Researcher: The target is phosphopantetheine adenylyltransferase from Flavobacteriales.

Target sequence: MRLSVVSGGFDPLHIGHLELLERSAAIADKLFVIVNTDQFLANKKGKPFMPLRERMMIVQALKPVNLTIKSIDEDHTVCASLKFVNEMYRNKFDKIMFCNGGDRTDGTNTPEHKLCEELGIESVYGLGDKIQSSSWLTK

Starting nanobody, numbered sequentially: EVQLVESGGGLVQAGGSLRLSCVASGIDIDDDMMAWYRQPPGNERDWVATISFRSSLLADSVKGRFTVSRDNAKNTLYLQMNSLEPEDTATYYCWDYEKRIWGQGTLVTVSS

Co-folded model of the target and the binder:
Amino acid sequence: MRLSVVSGGFDPLHIGHLELLERSAAIADKLFVIVNTDQFLANKKGKPFMPLRERMMIVQALKPVNLTIKSIDEDHTVCASLKFVNEMYRNKFDKIMFCNGGDRTDGTNTPEHKLCEELGIESVYGLGDKIQSSSWLTK
Amino acid sequence: EVQLVESGGGLVQAGGSLRLSCVASGIDIDDDMMAWYRQPPGNERDWVATISFRSSLLADSVKGRFTVSRDNAKNTLYLQMNSLEPEDTATYYCWDYEKRIWGQGTLVTVSS
Repeated sequence: MRLSVVSGGFDPLHIGHLELLERSAAIADKLFVIVNTDQFLANKKGKPFMPLRERMMIVQALKPVNLTIKSIDEDHTVCASLKFVNEMYRNKFDKIMFCNGGDRTDGTNTPEHKLCEELGIESVYGLGDKIQSSSWLTK
Repeated sequence: EVQLVESGGGLVQAGGSLRLSCVASGIDIDDDMMAWYRQPPGNERDWVATISFRSSLLADSVKGRFTVSRDNAKNTLYLQMNSLEPEDTATYYCWDYEKRIWGQGTLVTVSS
């Protein structure tokens, strides 16, 4: 069995998040979603749009999501949460993937990418947005 | 004093049902990520089920037979076990991931 892990604030949830979650679920048998705390969002952008409880209620209602997890991280990363998922579920899944919407060039210098390499978690990028430009059609 | 206390174990025939309870005291379990584990005689603890907020996940070996739930008003986590098999014989423990505490365990014995 294969596991996809996605993290984010989802504050608020939008269709880009939904695409990320659907595409992450499509490459795995289970999808776990780590939801950032109110304090994480406050540090990052000043004030969350919605409290954590509401954001978790919305995310868990999405069809592709199997488990919604409150982040246990106290810093600006999700490393503690990723390590926790790996420790608890490594023996239950043949493969664990950390799935990201951003491209690889932005992601490979992060603490999360480095931790995933150390733990044997595959980092997957580019799942968040598709851009289809009509300019390609008119060239 | 912070405690998790499991109850509801006992002897049951194969095909029977049991409901385990894990009552918390000294803490609130509201929305905590919690789990049930079991330790068969002579073996290591093995994961059974997780509840996180309102989502849950069951181990494949118990899927369709067991259900995990909680009642925040009673500060209690439940494991409903149906269609029990002799292989379900174990000491069952609850675990709170956020508080990092184990319960004492409750023994379930399933006879053929």

Modeller: All structures and binding effects discussed here are predictions, not measurements.

Researcher: The first mutant changes the binder's CDR2 loop: T to S at position 50 and S to T at position 52. What happens?

Modeller: Both original residues touch target L67, with T50 hydrogen-bonding to target Y89 and S52 to the backbone of target T68. The pair is expected to hurt, so the start remains the working design. Binder S50 keeps both contacts, but T52 loses the backbone bond, perhaps because its extra methyl turns the hydroxyl away.

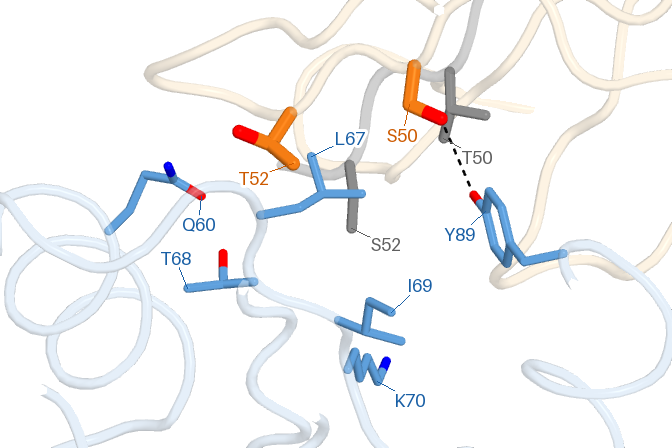
T to S at position 50 and S to T at position 52 near target L67, T68 and Y89, with old side chains gray, new ones orange and target residues blue. Throughout, dashed lines are the polar contacts of just the one model drawn; a bond that most other predictions lack is treated as absent in the text.

Researcher: What about F to Y at position 53 with R to L at position 54?

Modeller: Binder F53 lies against target R53, M56, M57 and Q60, a helical patch, while binder R54 sits near the like-charged target R53. This mutant is expected to be a weaker binder. The leucine removes that repulsion and touches target M57. The tyrosine hydrogen-bonds to target R53 but leaves M56 and Q60, suggesting a less snug ring.

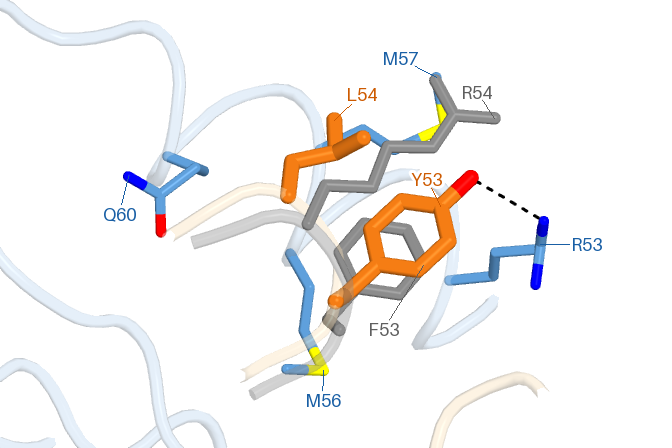
F to Y at position 53 and R to L at position 54, beside target R53, M56, M57 and Q60.

Researcher: And F to V at position 53 with Y to T at position 97?

Modeller: Binder F53 covers that helical patch, and Y97 in CDR3 rests on target F84 and M88. These replacements are expected to hurt badly. No reliable bound arrangement emerges, possibly because shrinking both rings removes too much contact surface.

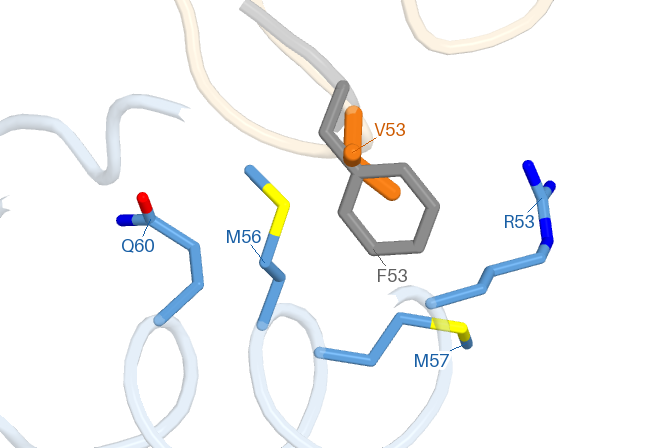
F to V at position 53, with target R53, M56, M57 and Q60.

Researcher: How do T to P at position 50 and L to G at position 57 fare?

Modeller: Binder T50 contacts target L67 and Y89, and binder L57 leans on target K30 and F32. A much weaker binder is expected, and its placement is uncertain. Proline may distort the backbone, while glycine leaves no side chain for nonpolar contact.

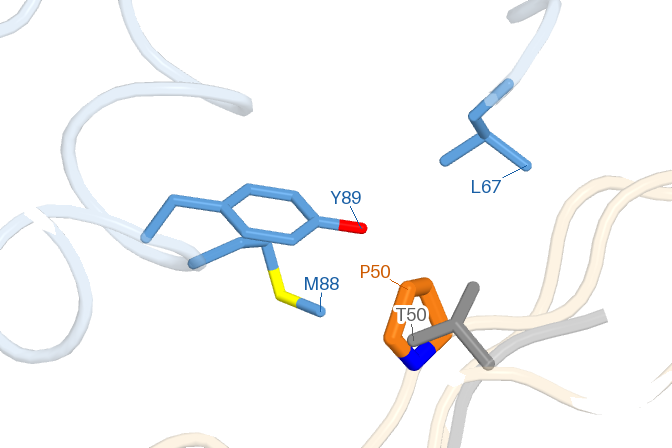
T to P at position 50, with target L67, M88 and Y89.

Researcher: What of D to S at position 31 and S to A at position 52?

Modeller: D31 in CDR1 forms a salt bridge with target R53, and binder S52 touches target L67 and bonds to T68. The changes are expected to hurt. The salt bridge becomes a hydrogen bond, and alanine keeps the L67 contact but has no hydroxyl for T68. Either polar loss could be responsible.

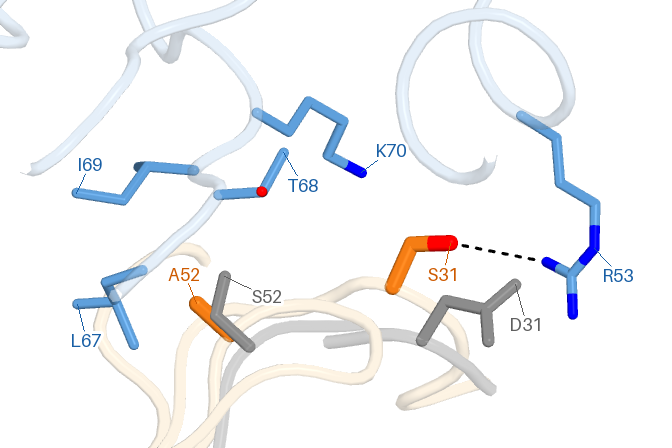
D to S at position 31 and S to A at position 52, near target R53, L67 and T68.

Researcher: Take S to M at position 52 with S to T at position 56.

Modeller: Binder S52 engages target L67 and T68, whereas binder S56 only grazes target N66 and L67. This is expected to be a far weaker binder. There is no dependable complex to explain why, though the long methionine may fit poorly.

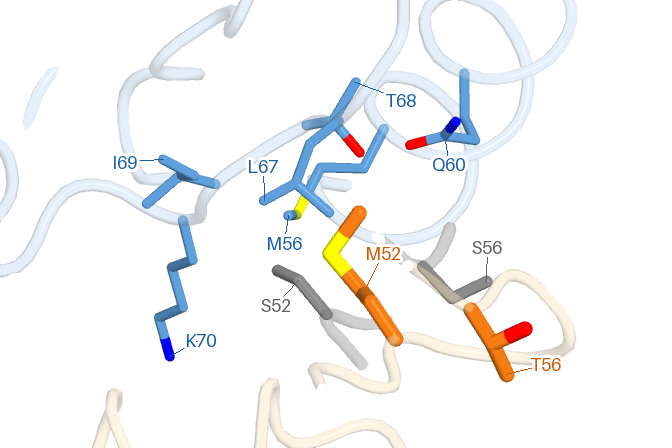
S to M at position 52 and S to T at position 56, near target Q60, L67 and T68.

Researcher: What comes of F to M at position 53 and S to G at position 55?

Modeller: Binder F53 sits on the helical patch, and S55 touches target L67 and bonds to the backbone of target T68. The mutant is expected to be a weaker binder. Methionine keeps target R53, M56 and M57 but loses Q60, which the glycine only brushes. Binder S52 also loses its contacts, so the loop may have loosened.

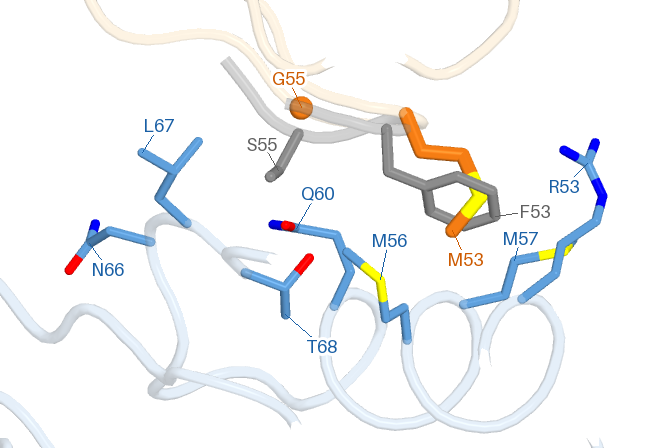
F to M at position 53 and S to G at position 55, with target M56, M57, Q60 and T68.

Researcher: And S to I at position 52 with L to D at position 58?

Modeller: Binder S52 meets target L67 and T68, while L58 has no lasting target contact. This pair is expected to help, and it becomes the working design. Binder I52 and S55 now rest against target Q60, and binder Y97 gains target I69 and a bond to the K70 backbone. Binder F53 leaves target R53, and binder M33 leaves target F84. The interface may settle into a better fit, but D58, although it makes no steady contact, could share the credit.

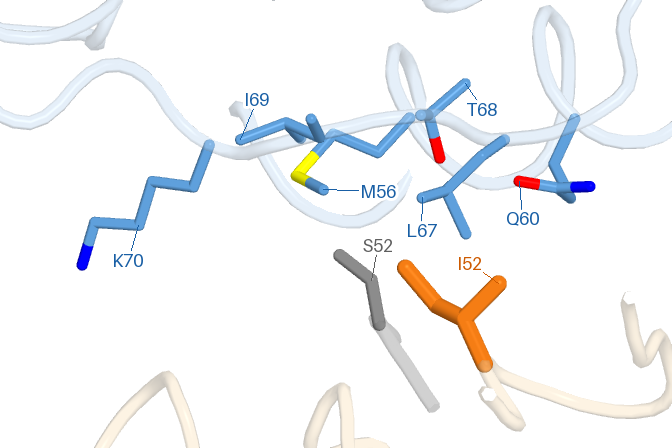
S to I at position 52, with target Q60, L67 and T68.

Researcher: On that background, what do F to W at position 53 and R to L at position 100 do?

Modeller: Binder F53 now touches target M56, M57 and Q60, and binder R100 touches target I72. The replacements are expected to hurt greatly, leaving no trustworthy pose. Tryptophan may be too bulky, though losing the arginine could matter too.

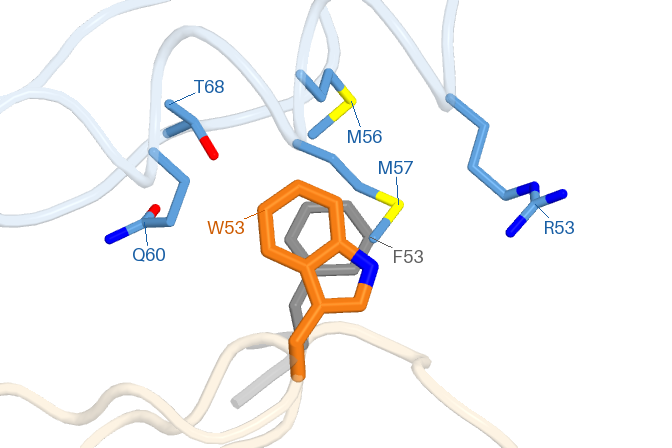
F to W at position 53, overlaid on the earlier design's pose near target M56, M57 and Q60.

Researcher: How about Y to L at position 97 with R to Q at position 100?

Modeller: Binder Y97 spans target I69, K70, I72 and F84 and bonds to the K70 backbone, while binder R100 also meets I72. A much weaker binder is expected. The complex cannot be placed with confidence, perhaps because two CDR3 contact points change together.

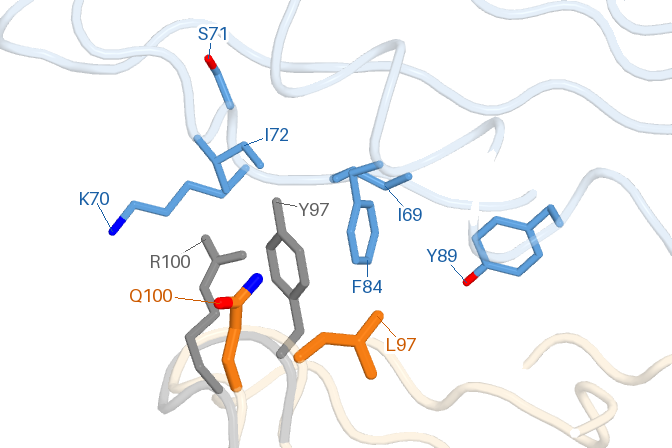
Y to L at position 97 and R to Q at position 100, overlaid on the earlier design's pose near target K70, I72 and F84.

Researcher: What about D to Y at position 32 and M to E at position 33?

Modeller: Binder D32 has no steady partner, and M33 lies against target L67 and I69. This mutant is expected to be a stronger binder, so both replacements carry forward. Y32 reaches target R53 and M56, E33 hydrogen-bonds to target Y89, and binder W95 gains target F84 and M88. The broader contact plausibly explains the gain.

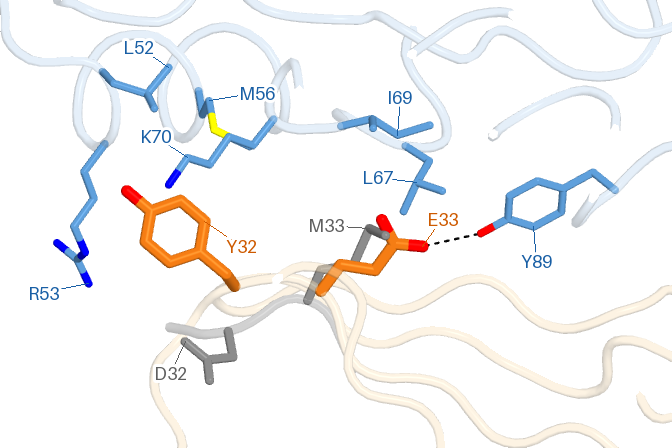
D to Y at position 32 and M to E at position 33, with target R53, M56 and Y89.

Researcher: Then Y to M at position 32 with Y to Q at position 97?

Modeller: Binder Y32 touches target R53 and M56, and binder Y97 holds target I69, K70, I72 and F84. The pair is expected to help and joins the working design. M32 keeps only target M56, Q97 keeps only target F84, and binder E33 loses its hydrogen bond. In the binder's framework, D60 gains a salt bridge to target K30 and S61 a hydrogen bond to target K92. These may compensate, since the local contacts do not explain the gain.

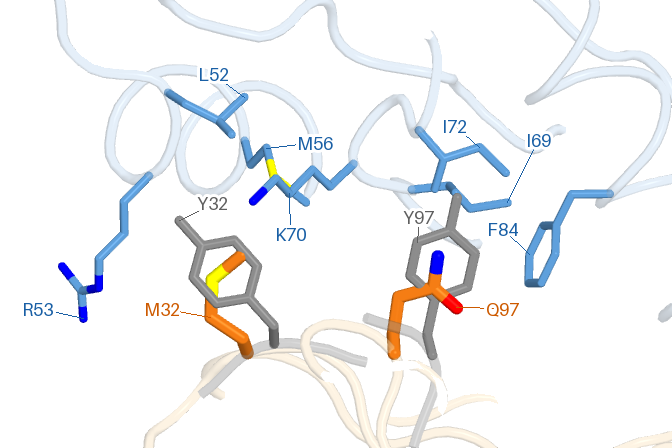
Y to M at position 32 and Y to Q at position 97, near target M56, K70 and F84.

Researcher: What follows from T to V at position 50 and F to L at position 53?

Modeller: Binder T50 touches target L67, and F53 covers target M56, M57 and Q60. These changes are expected to hurt severely, and no convincing complex emerges. Both new residues are hydrophobic, which suggests that nonpolar character alone is not enough.

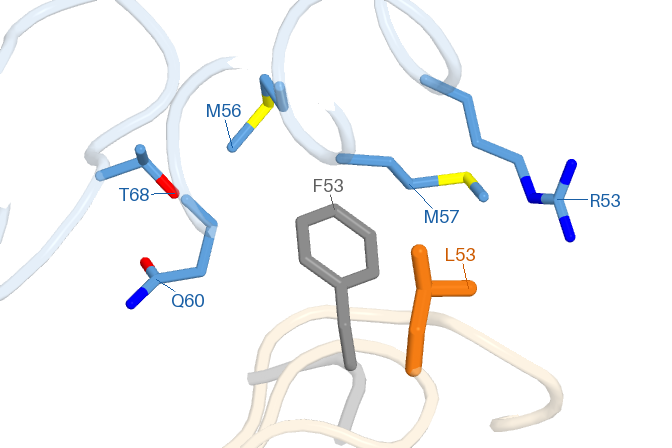
F to L at position 53, with target M56, M57 and Q60.

Researcher: And I to S at position 52 with E to S at position 98?

Modeller: Binder I52 rests on target Q60, and E98 forms a salt bridge with target K70. The result is expected to be a far weaker binder. S52 hydrogen-bonds to Q60, but binder F53 and S55 lose their contact with it. S98 has no steady partner, and binder D60 loses its bridge to target K30. The new hydrogen bonds probably cannot repay the lost packing and charge pairs.

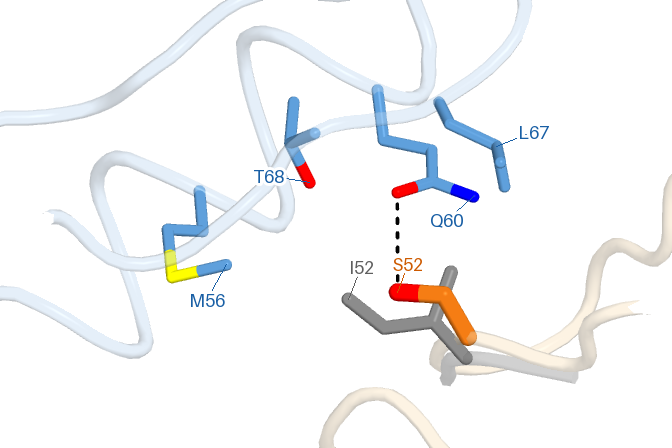
I to S at position 52, with target M56, Q60, L67 and T68.

Researcher: How do F to E at position 53 and A to W at position 59 compare?

Modeller: Binder F53 occupies the helical patch, and A59 touches target K92. A weaker binder than the working design is expected. W59 spreads over target M1, K30, K92 and F93. E53 keeps target M57 and forms a salt bridge with target R53, but binder D31 loses its own bridge there. Trading one charge pair for another may not offset the missing ring.

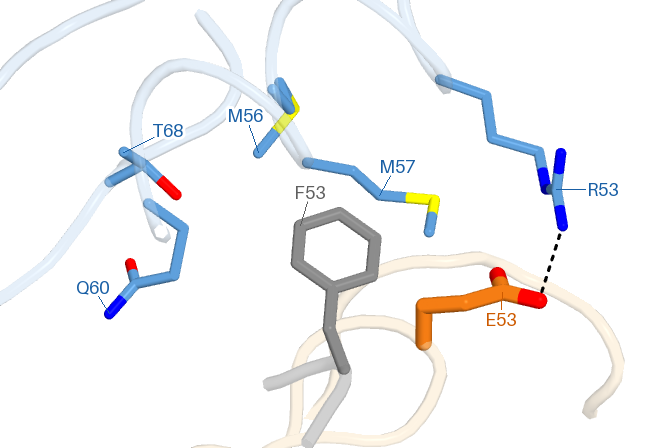
F to E at position 53, with target R53, M56, M57 and Q60.

Researcher: What about S to A at position 55 and A to G at position 59?

Modeller: Binder S55 touches target Q60, and A59 touches target K92. The replacements are expected to hurt. A55 keeps its contact and binder W47 gains a backbone bond to K92, but G59 loses touch and binder D60 loses its salt bridge. Glycine may make that stretch too flexible.

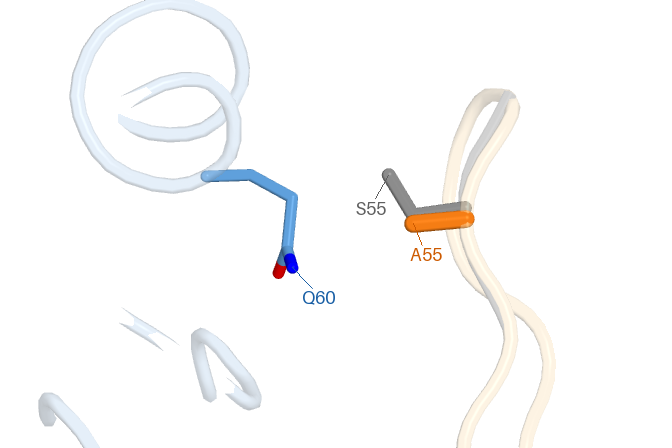
S to A at position 55, beside target Q60.

Researcher: Which design comes out best overall?

Modeller: The working design carrying M32, E33, I52, D58 and Q97. It is expected to be a much stronger binder than the start, and its interface is predicted with confidence.

Final sequence: EVQLVESGGGLVQAGGSLRLSCVASGIDIDDMEMAWYRQPPGNERDWVATIIFRSSLDADSVKGRFTVSRDNAKNTLYLQMNSLEPEDTATYYCWDQEKRIWGQGTLVTVSS

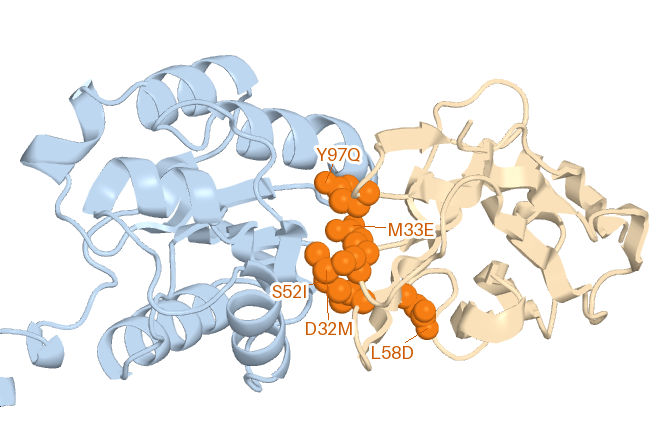
The whole final complex, with the target pale blue, the binder pale orange and side chains that differ from the start as orange spheres.

Researcher: What does this target want from a binder?

Modeller: The predictions favor nonpolar cover for the target helix bearing M56, M57 and Q60, supplied by binder M32, I52 and F53. Every mutant replacing that phenylalanine fares worse, although replacements always come in pairs, so individual roles remain inferences. A second patch, target F84, M88 and Y89, takes the binder's aromatic Y37, W47, W95 and W102, with glutamine acceptable at position 97 alongside M32. Binder T50 and L57 cover target L67 and F32 respectively.

Around these patches, the predictions favor acidic binder residues facing the target's positive charges: D31 with R53, D46 with K92, D60 with K30 and E98 with K70. They disfavor mutants that give up those salt bridges, replace binder F53, or put proline or glycine at CDR2 contact positions.